Nanobody substitutions against an ArsC family reductase

The target, an ArsC family reductase from Gammaproteobacteria: MILYGIKNCDTVKKARKWLEQNEHAFEFHDFRQDGLTEQQVENWAKLIGWETLFNKRSTSYRALADDVKASLNEASAIKLMTEQPTLIKRPVLERDNQIINGFKADSYQAWLNQ

The starting nanobody: QVQLQESGGGLVQPGGSLRLSCAASGRIDKNPRMSWFRQAPGKEREFVAVALYSGGDTFYADSVQGRFTVSRDDAKNTVYLQMNSLKPEDTAVYYCAIGEKVGPYYLYRYWGQGTQVTVSS

Predicted complex (target, then binder):
Amino acid sequence: MILYGIKNCDTVKKARKWLEQNEHAFEFHDFRQDGLTEQQVENWAKLIGWETLFNKRSTSYRALADDVKASLNEASAIKLMTEQPTLIKRPVLERDNQIINGFKADSYQAWLNQ
Amino acid sequence: QVQLQESGGGLVQPGGSLRLSCAASGRIDKNPRMSWFRQAPGKEREFVAVALYSGGDTFYADSVQGRFTVSRDDAKNTVYLQMNSLKPEDTAVYYCAIGEKVGPYYLYRYWGQGTQVTVSS
């Protein structure tokens, strides 16, 4: 099981703490230290949809030009998220070629107990 | 309730081929996610391959990429795994699984009983 994100992100810290307190083994992958490829972002977008993956609440999103925001689609969102990982709604939790993103304790409990 | 039945396992020599089938019956979502997993003795279950939908994207574990091909026949509610260039490390019980959508995410709620694949000289 792999938890992806940015080490100092609050939601990532909450997810790590929850997984540890509930005795789930995981590997942490930091986008800035360990990298991120366009193929990986494309795979995630195919698994859950790019709109679910994309973080419209980030400062990186607010910094985008208005014409870029207006013309967002799957292809452009994948490229933007690859270039700016803060555009990904974090963390991403991956197990058995399935993912969830964001952190909610109830969602983690339901997903890990399937 | 969905029921899954695997078939096509057996004993094969290294370099050989097998084709696994998994027929699904019962109530199935319009666009289910159909997957293969395997478990070798003393190891955790691992992902092998997935077909996201009919005619759509497929993903493979690195260890089987280029050797295995997943496909599906939605008219028969059946998923297949063509296994070529088999190696002793492919020896495992192979399970099919159906992923059903819950919100934007998929859960593997339905599993077959498994079919044994043994690759031995």

Residues are numbered sequentially along each chain, without an antibody numbering scheme. The nanobody initially covers a helical stretch of the target carrying Asn43, Lys46, Leu47, Ile48 and Thr52, a loop and strand from Asp96 to Asn101, and Trp111 and Gln114 near the C-terminus. Its CDR2 faces the helical stretch, its framework meets Asp96 and Asn97, and its CDR3 spans the strand and C-terminal region.

All complexes here are models, and all binding outcomes are predicted from them rather than measured. Each candidate is made from and compared with the reference, the best design so far. Substitutions are always in the nanobody.

Candidate 1. Problem: What does K30S+N31D+P32S+P104G do to the starting design? Solution: Predicted affinity falls. The three CDR1 residues have no steady target contact, while Pro104 in CDR3 rests against target Thr52. Replacing two prolines may loosen both loops, but the candidate has no reliable pose in which to check this.

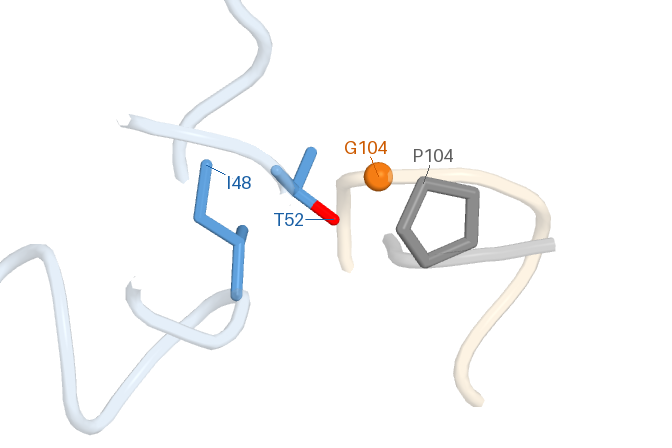
P104G overlaid on the earlier pose near target Ile48 and Thr52, with the old side chain gray, the new one orange and target residues blue. The close-ups each come from a single predicted structure, whose polar contacts are dashed; the text follows the consensus of the predictions, so the two can differ.

Candidate 2. Problem: How does L52F in CDR2 fare? Solution: Predicted binding is weaker. Leu52 only grazes target Lys46 and Leu47. An aromatic ring could reach further, but this complex is too uncertain to show where it goes, and the contacts leave the result unexplained.

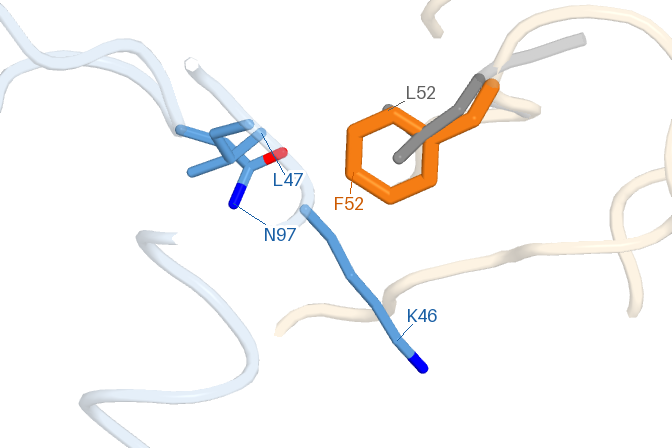
L52F overlaid on the earlier pose near target Lys46, Leu47 and Asn97.

Candidate 3. Problem: What follows from Y106D in CDR3? Solution: It is predicted to weaken binding. Tyr106 lightly brushes target Leu47, Gln98, Trp111 and Gln114. No dependable pose emerges, though a small charged group may be a poor substitute for a ring beside partly hydrophobic surface.

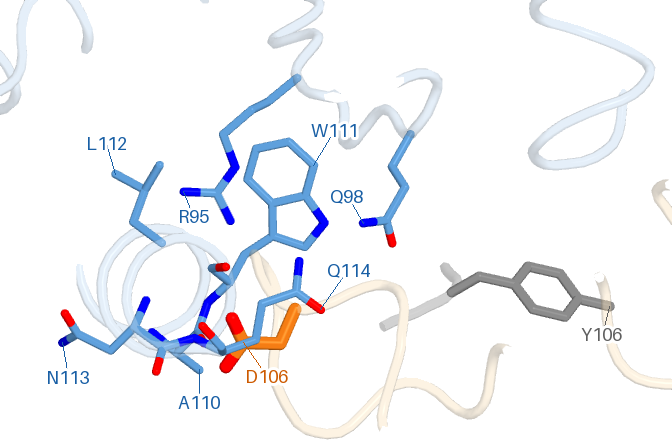
Y106D overlaid on the earlier pose near target Gln98, Trp111 and Gln114.

Candidate 4. Problem: What is the effect of K101R in CDR3? Solution: The candidate is predicted to bind more weakly. Lys101 has no steady partner here, and arginine keeps its charge. With the new complex unresolved, the contacts offer no explanation.

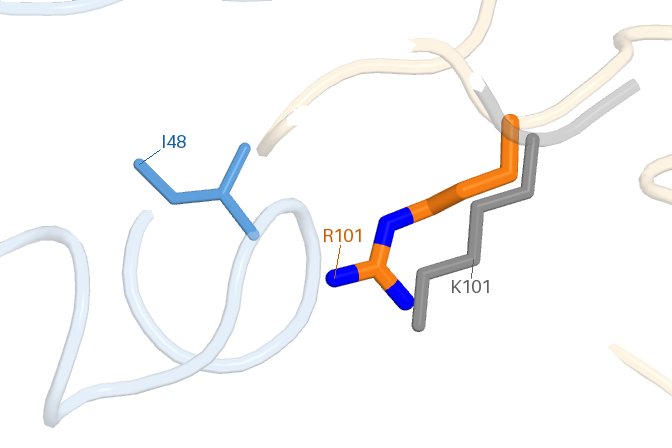
K101R overlaid on the earlier pose near target Ile48.

Candidate 5. Problem: How does L52R+D57E+P104L+L107T compare? Solution: Predicted affinity falls. In the reference, Asp57 forms a salt bridge with target Lys46, Pro104 meets target Thr52, and Leu107 lies against target Trp111 and Gln114. Arg52 could repel that lysine, and Thr107 offers less hydrophobic surface, but the model is too uncertain to single out either.

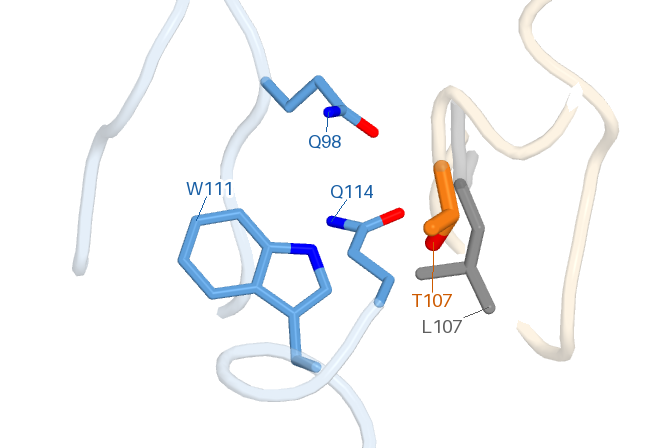
L107T overlaid on the earlier pose near target Gln98, Trp111 and Gln114.

Candidate 6. Problem: What happens with F59Y+Y106W+Y108A? Solution: Predicted binding is weaker, and the nanobody has no clear placement. Phe59 in CDR2 lies across target Asn43, Lys46 and Leu47, while Tyr108 in CDR3 covers target Gln98 and hydrogen bonds through its backbone to Gln114. Losing the latter ring may cost packing, although the added hydroxyl at 59 and bulk at 106 could also matter.

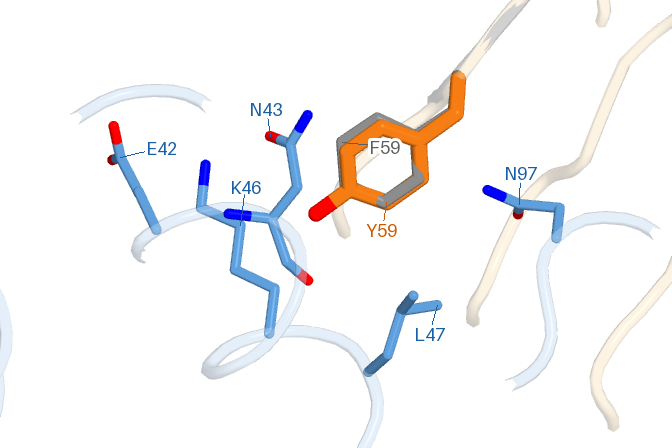
F59Y overlaid on the earlier pose near target Asn43, Lys46, Leu47 and Asn97.

Candidate 7. Problem: What does N31D+L52F+P104N do? Solution: Predicted affinity rises sharply. Asn104 keeps proline's contact with target Thr52, and its polar amide suits a new hydrogen bond to the backbone of target Asn101. Phe52 now presses against target Lys46, while Asp31, like its predecessor, has no steady partner.

The surrounding interface shifts too. The nanobody's Lys101 gains a hydrogen bond to the backbone of target Ile48, and its Phe47 gains a backbone hydrogen bond to target Asp96, which loses the framework's Phe37 and Arg45. Phe59 trades target Lys46 for Asn97. Since L52F alone lowers predicted affinity, the gain belongs to the combination. All three substitutions carry forward in the new reference.

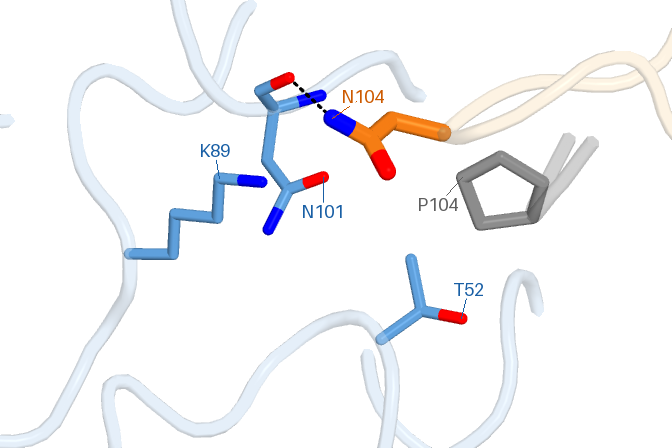
P104N near target Thr52, Lys89 and Asn101, with the old binder overlaid on the new pose.

Candidate 8. Problem: How does F52W+N104L+Y108K fare? Solution: It is predicted to weaken binding greatly. Leucine has no side-chain group to match Asn104's hydrogen bonding with target Asn101, lysine removes the ring over target Gln98, and tryptophan adds bulk beside target Lys46. Any of these could contribute, and no trustworthy pose separates them.

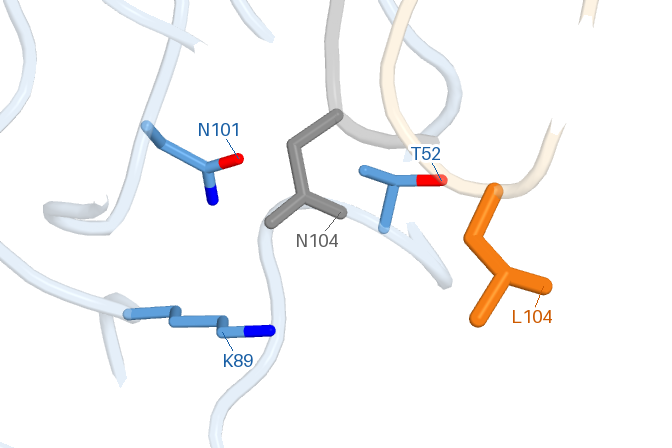
N104L overlaid on the earlier pose near target Thr52, Lys89 and Asn101.

Candidate 9. Problem: What comes of R33G+D57E+K101H+Y108D? Solution: Predicted binding is much weaker, with no settled pose. Arg33 in CDR1 hydrogen bonds to the backbone of target Leu47, and Lys101 to target Thr52 and the Ile48 backbone. Histidine may be too short to replace that lysine. Tyr108's ring also goes, while Asp57 by now has only a glancing contact with target Lys46.

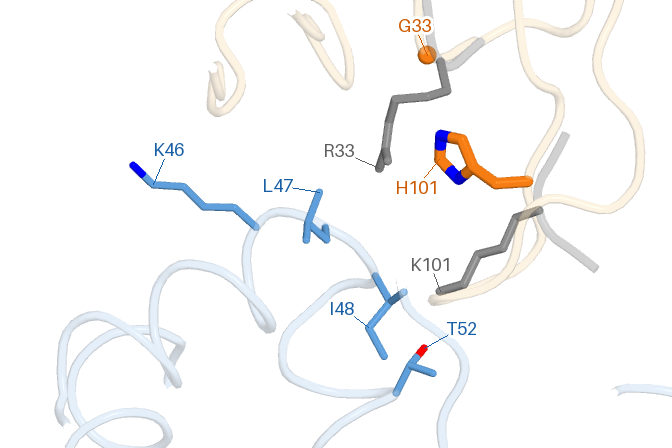
K101H and R33G overlaid on the earlier pose near target Leu47, Ile48 and Thr52.

Candidate 10. Problem: What is the effect of R33K+Y106F+L107Q? Solution: Predicted affinity falls steeply. Lysine retains the charge that Arg33 presents to target Leu47's backbone, and phenylalanine could retain Tyr106's backbone hydrogen bond to target Gln114. Making Leu107 polar may disturb its packing against that glutamine, but the uncertain complex leaves this open.

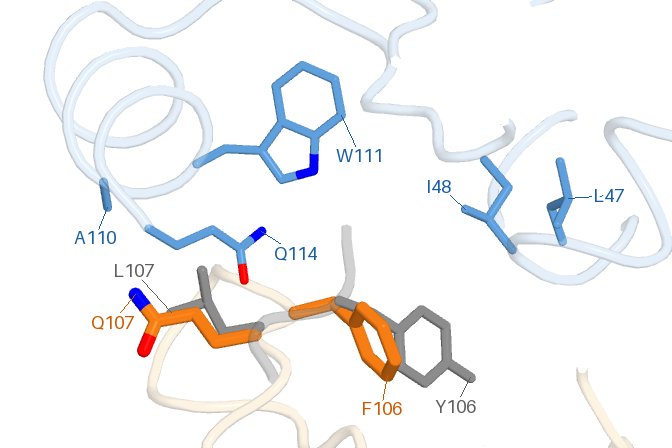
Y106F and L107Q overlaid on the earlier pose near target Leu47, Trp111 and Gln114.

Candidate 11. Problem: How does R33K+Y106E+Y108V compare? Solution: The candidate is predicted to bind far more weakly and cannot be placed reliably. Besides altering Arg33, it replaces both tyrosines whose backbones hydrogen bond to target Gln114. Such bonds need no particular side chain, but the rings may help position the loop.

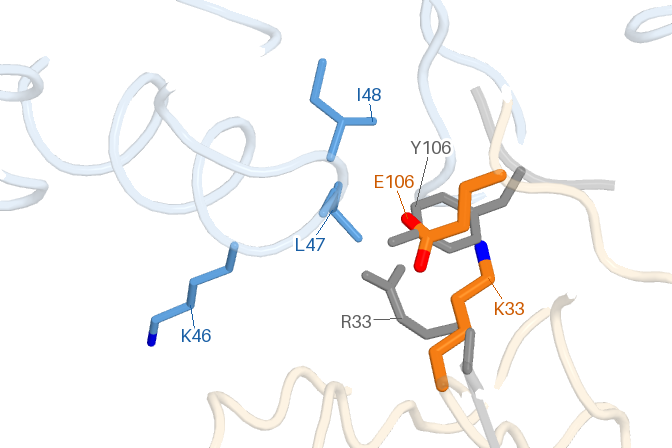
Y106E and R33K overlaid on the earlier pose near target Lys46, Leu47 and Ile48.

Candidate 12. Problem: What follows from G103E in CDR3? Solution: It is predicted to strengthen binding. Gly103 hardly meets target Thr52, whereas glutamate reaches target Lys104 and forms a salt bridge. The nanobody's Asn104 loses its packing against target Thr52 and Asn101, so the charge pair appears to outweigh that loss. G103E carries forward in the new reference.

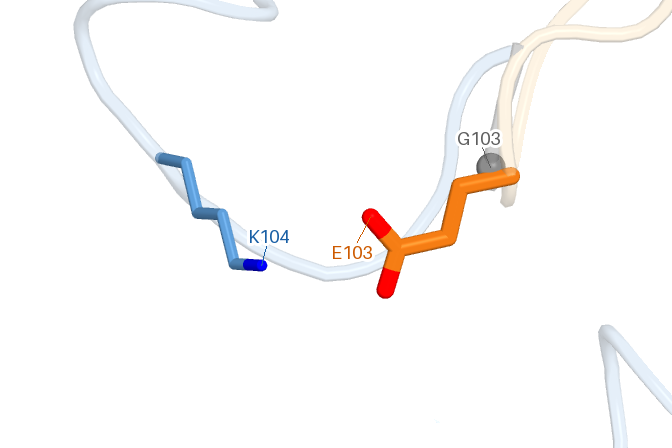
G103E beside target Lys104.

Candidate 13. Problem: What does K101S do? Solution: Predicted affinity drops sharply. Lys101 hydrogen bonds to target Thr52 and the Ile48 backbone, and serine is probably too short to reach them. Although the new pose is undetermined, this single substitution shows that the position matters in this reference.

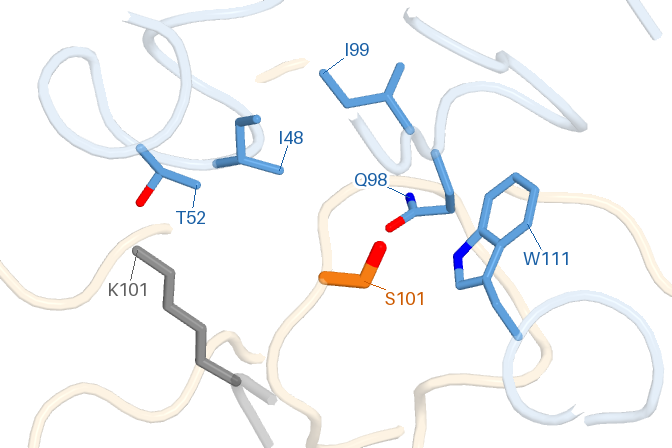
K101S overlaid on the earlier pose near target Ile48 and Thr52.

Candidate 14. Problem: What happens with R33D+Y106F+L107S? Solution: Predicted binding is much weaker. Asp33 loses arginine's bond to target Leu47, Phe106 keeps the backbone bond to target Gln114, and Ser107 exchanges packing on that glutamine for a hydrogen bond. The nanobody's Tyr105 also loses contact with target Ser107, and its Glu46 comes close to the like-charged target Asp96. Reduced packing and charge repulsion may together outweigh the new bond.

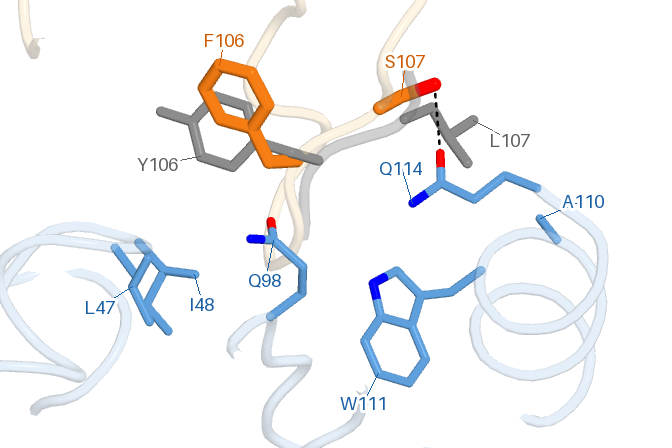
Y106F and L107S near target Gln98, Trp111 and Gln114.

Candidate 15. Problem: How does D57S+Y105T+L107D+Y108F fare? Solution: It is predicted to weaken binding greatly, leaving no credible pose. Tyr105 lies against target Ile100, Ser107 and Trp111, a largely hydrophobic patch that threonine probably cannot fill. Asp107 also puts charge where leucine meets target Gln114. The changes at 57 and 108 look milder, but none is isolated.

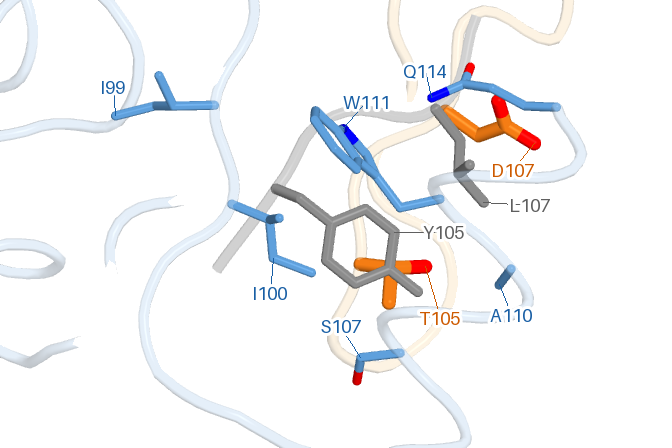
Y105T and L107D overlaid on the earlier pose near target Ile100, Trp111 and Gln114.

Candidate 16. Problem: What comes of D29P+K30S+R33V+K101R? Solution: Predicted affinity rises. Arg101 keeps lysine's hydrogen bonds to target Ile48 and Thr52 and adds packing against Ile48, while Phe59 regains target Lys46. Positions 29 and 30 remain without steady contacts, and Val33 gives up the bond to target Leu47, which is evidently dispensable here. Arginine's broad tip may suit position 101, but K101R alone lowers predicted affinity in the starting design, so context or the CDR1 changes matter. All four carry forward in the new reference.

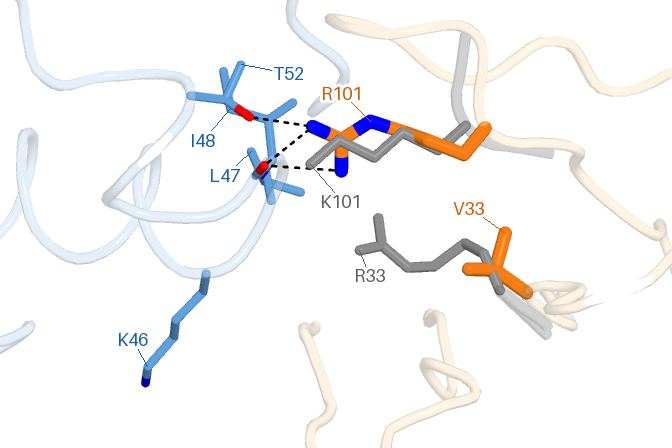
K101R and R33V near target Leu47, Ile48 and Thr52.

Candidate 17. Problem: What is the effect of T58A+L107F+Y108M? Solution: The candidate is predicted to bind far more weakly. Thr58 in CDR2 has no steady partner, while Leu107 and Tyr108 fit against target Gln114 and Gln98. Both replacements there are hydrophobic, suggesting that shape also counts, though the model gives no firm placement.

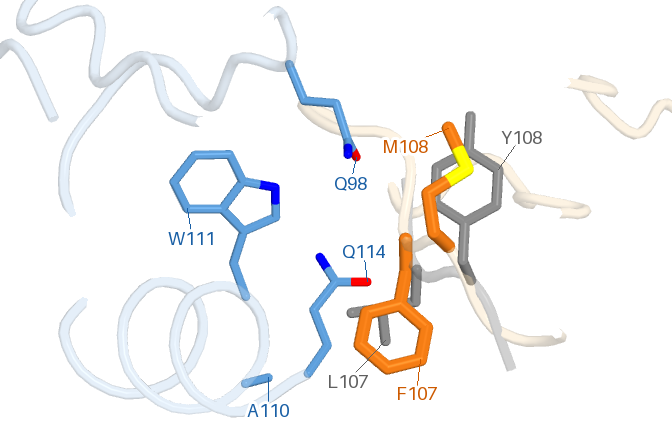
L107F and Y108M near target Gln98, Trp111 and Gln114.

Candidate 18. Problem: How does F59L+Y105R+L107R compare? Solution: Predicted affinity falls steeply, and the pose is unresolved. Leucine offers less surface than Phe59 to target Asn43, Lys46, Leu47 and Asn97. The arginines replace residues that lie against target Ile100, Trp111 and Gln114, where added positive charge may be hard to accommodate.

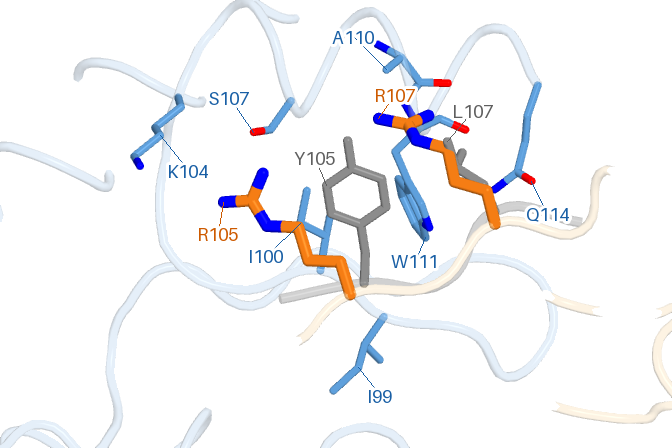
Y105R and L107R overlaid on the earlier pose near target Ile100, Lys104, Trp111 and Gln114.

The best design is candidate 16, which carries D29P+K30S+N31D+R33V+L52F+K101R+G103E+P104N. Its interface is modeled with confidence, and its predicted binding is much stronger than that of the start.

Its sequence: QVQLQESGGGLVQPGGSLRLSCAASGRIPSDPVMSWFRQAPGKEREFVAVAFYSGGDTFYADSVQGRFTVSRDDAKNTVYLQMNSLKPEDTAVYYCAIGERVENYYLYRYWGQGTQVTVSS

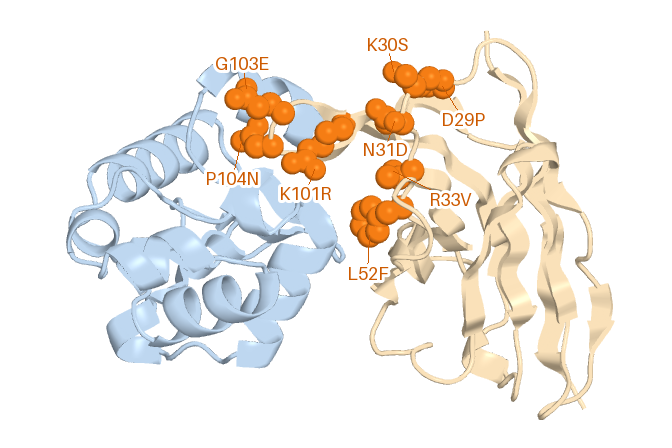
The whole final complex, with the target pale blue, the binder pale orange and side chains that differ from the start as orange spheres.

Against this target, the predictions favor a CDR3 that combines polar anchors with hydrophobic packing. Position 101 suits a long, positive hydrogen bond donor for target Ile48 and Thr52, position 103 an acid for target Lys104, and position 104 an amide for the backbone of target Asn101. Tyr105 covers target Ile100, Ser107 and Trp111, while Tyr106, Leu107 and Tyr108 engage target Gln114, with Tyr108 also on Gln98. In CDR2, phenylalanines at 52 and 59 cover target Lys46 and Leu47, and framework Phe37 and Phe47 meet the target's Asp96 to Gln98 segment.

The predictions argue against shortening position 101 or disturbing positions 105 to 108. Every candidate altering that stretch has weaker predicted binding, although most carry several substitutions. They also favor judging a side chain with its neighbors, since Phe52 and Arg101 each lower predicted affinity alone in the starting nanobody, yet both belong to the best design.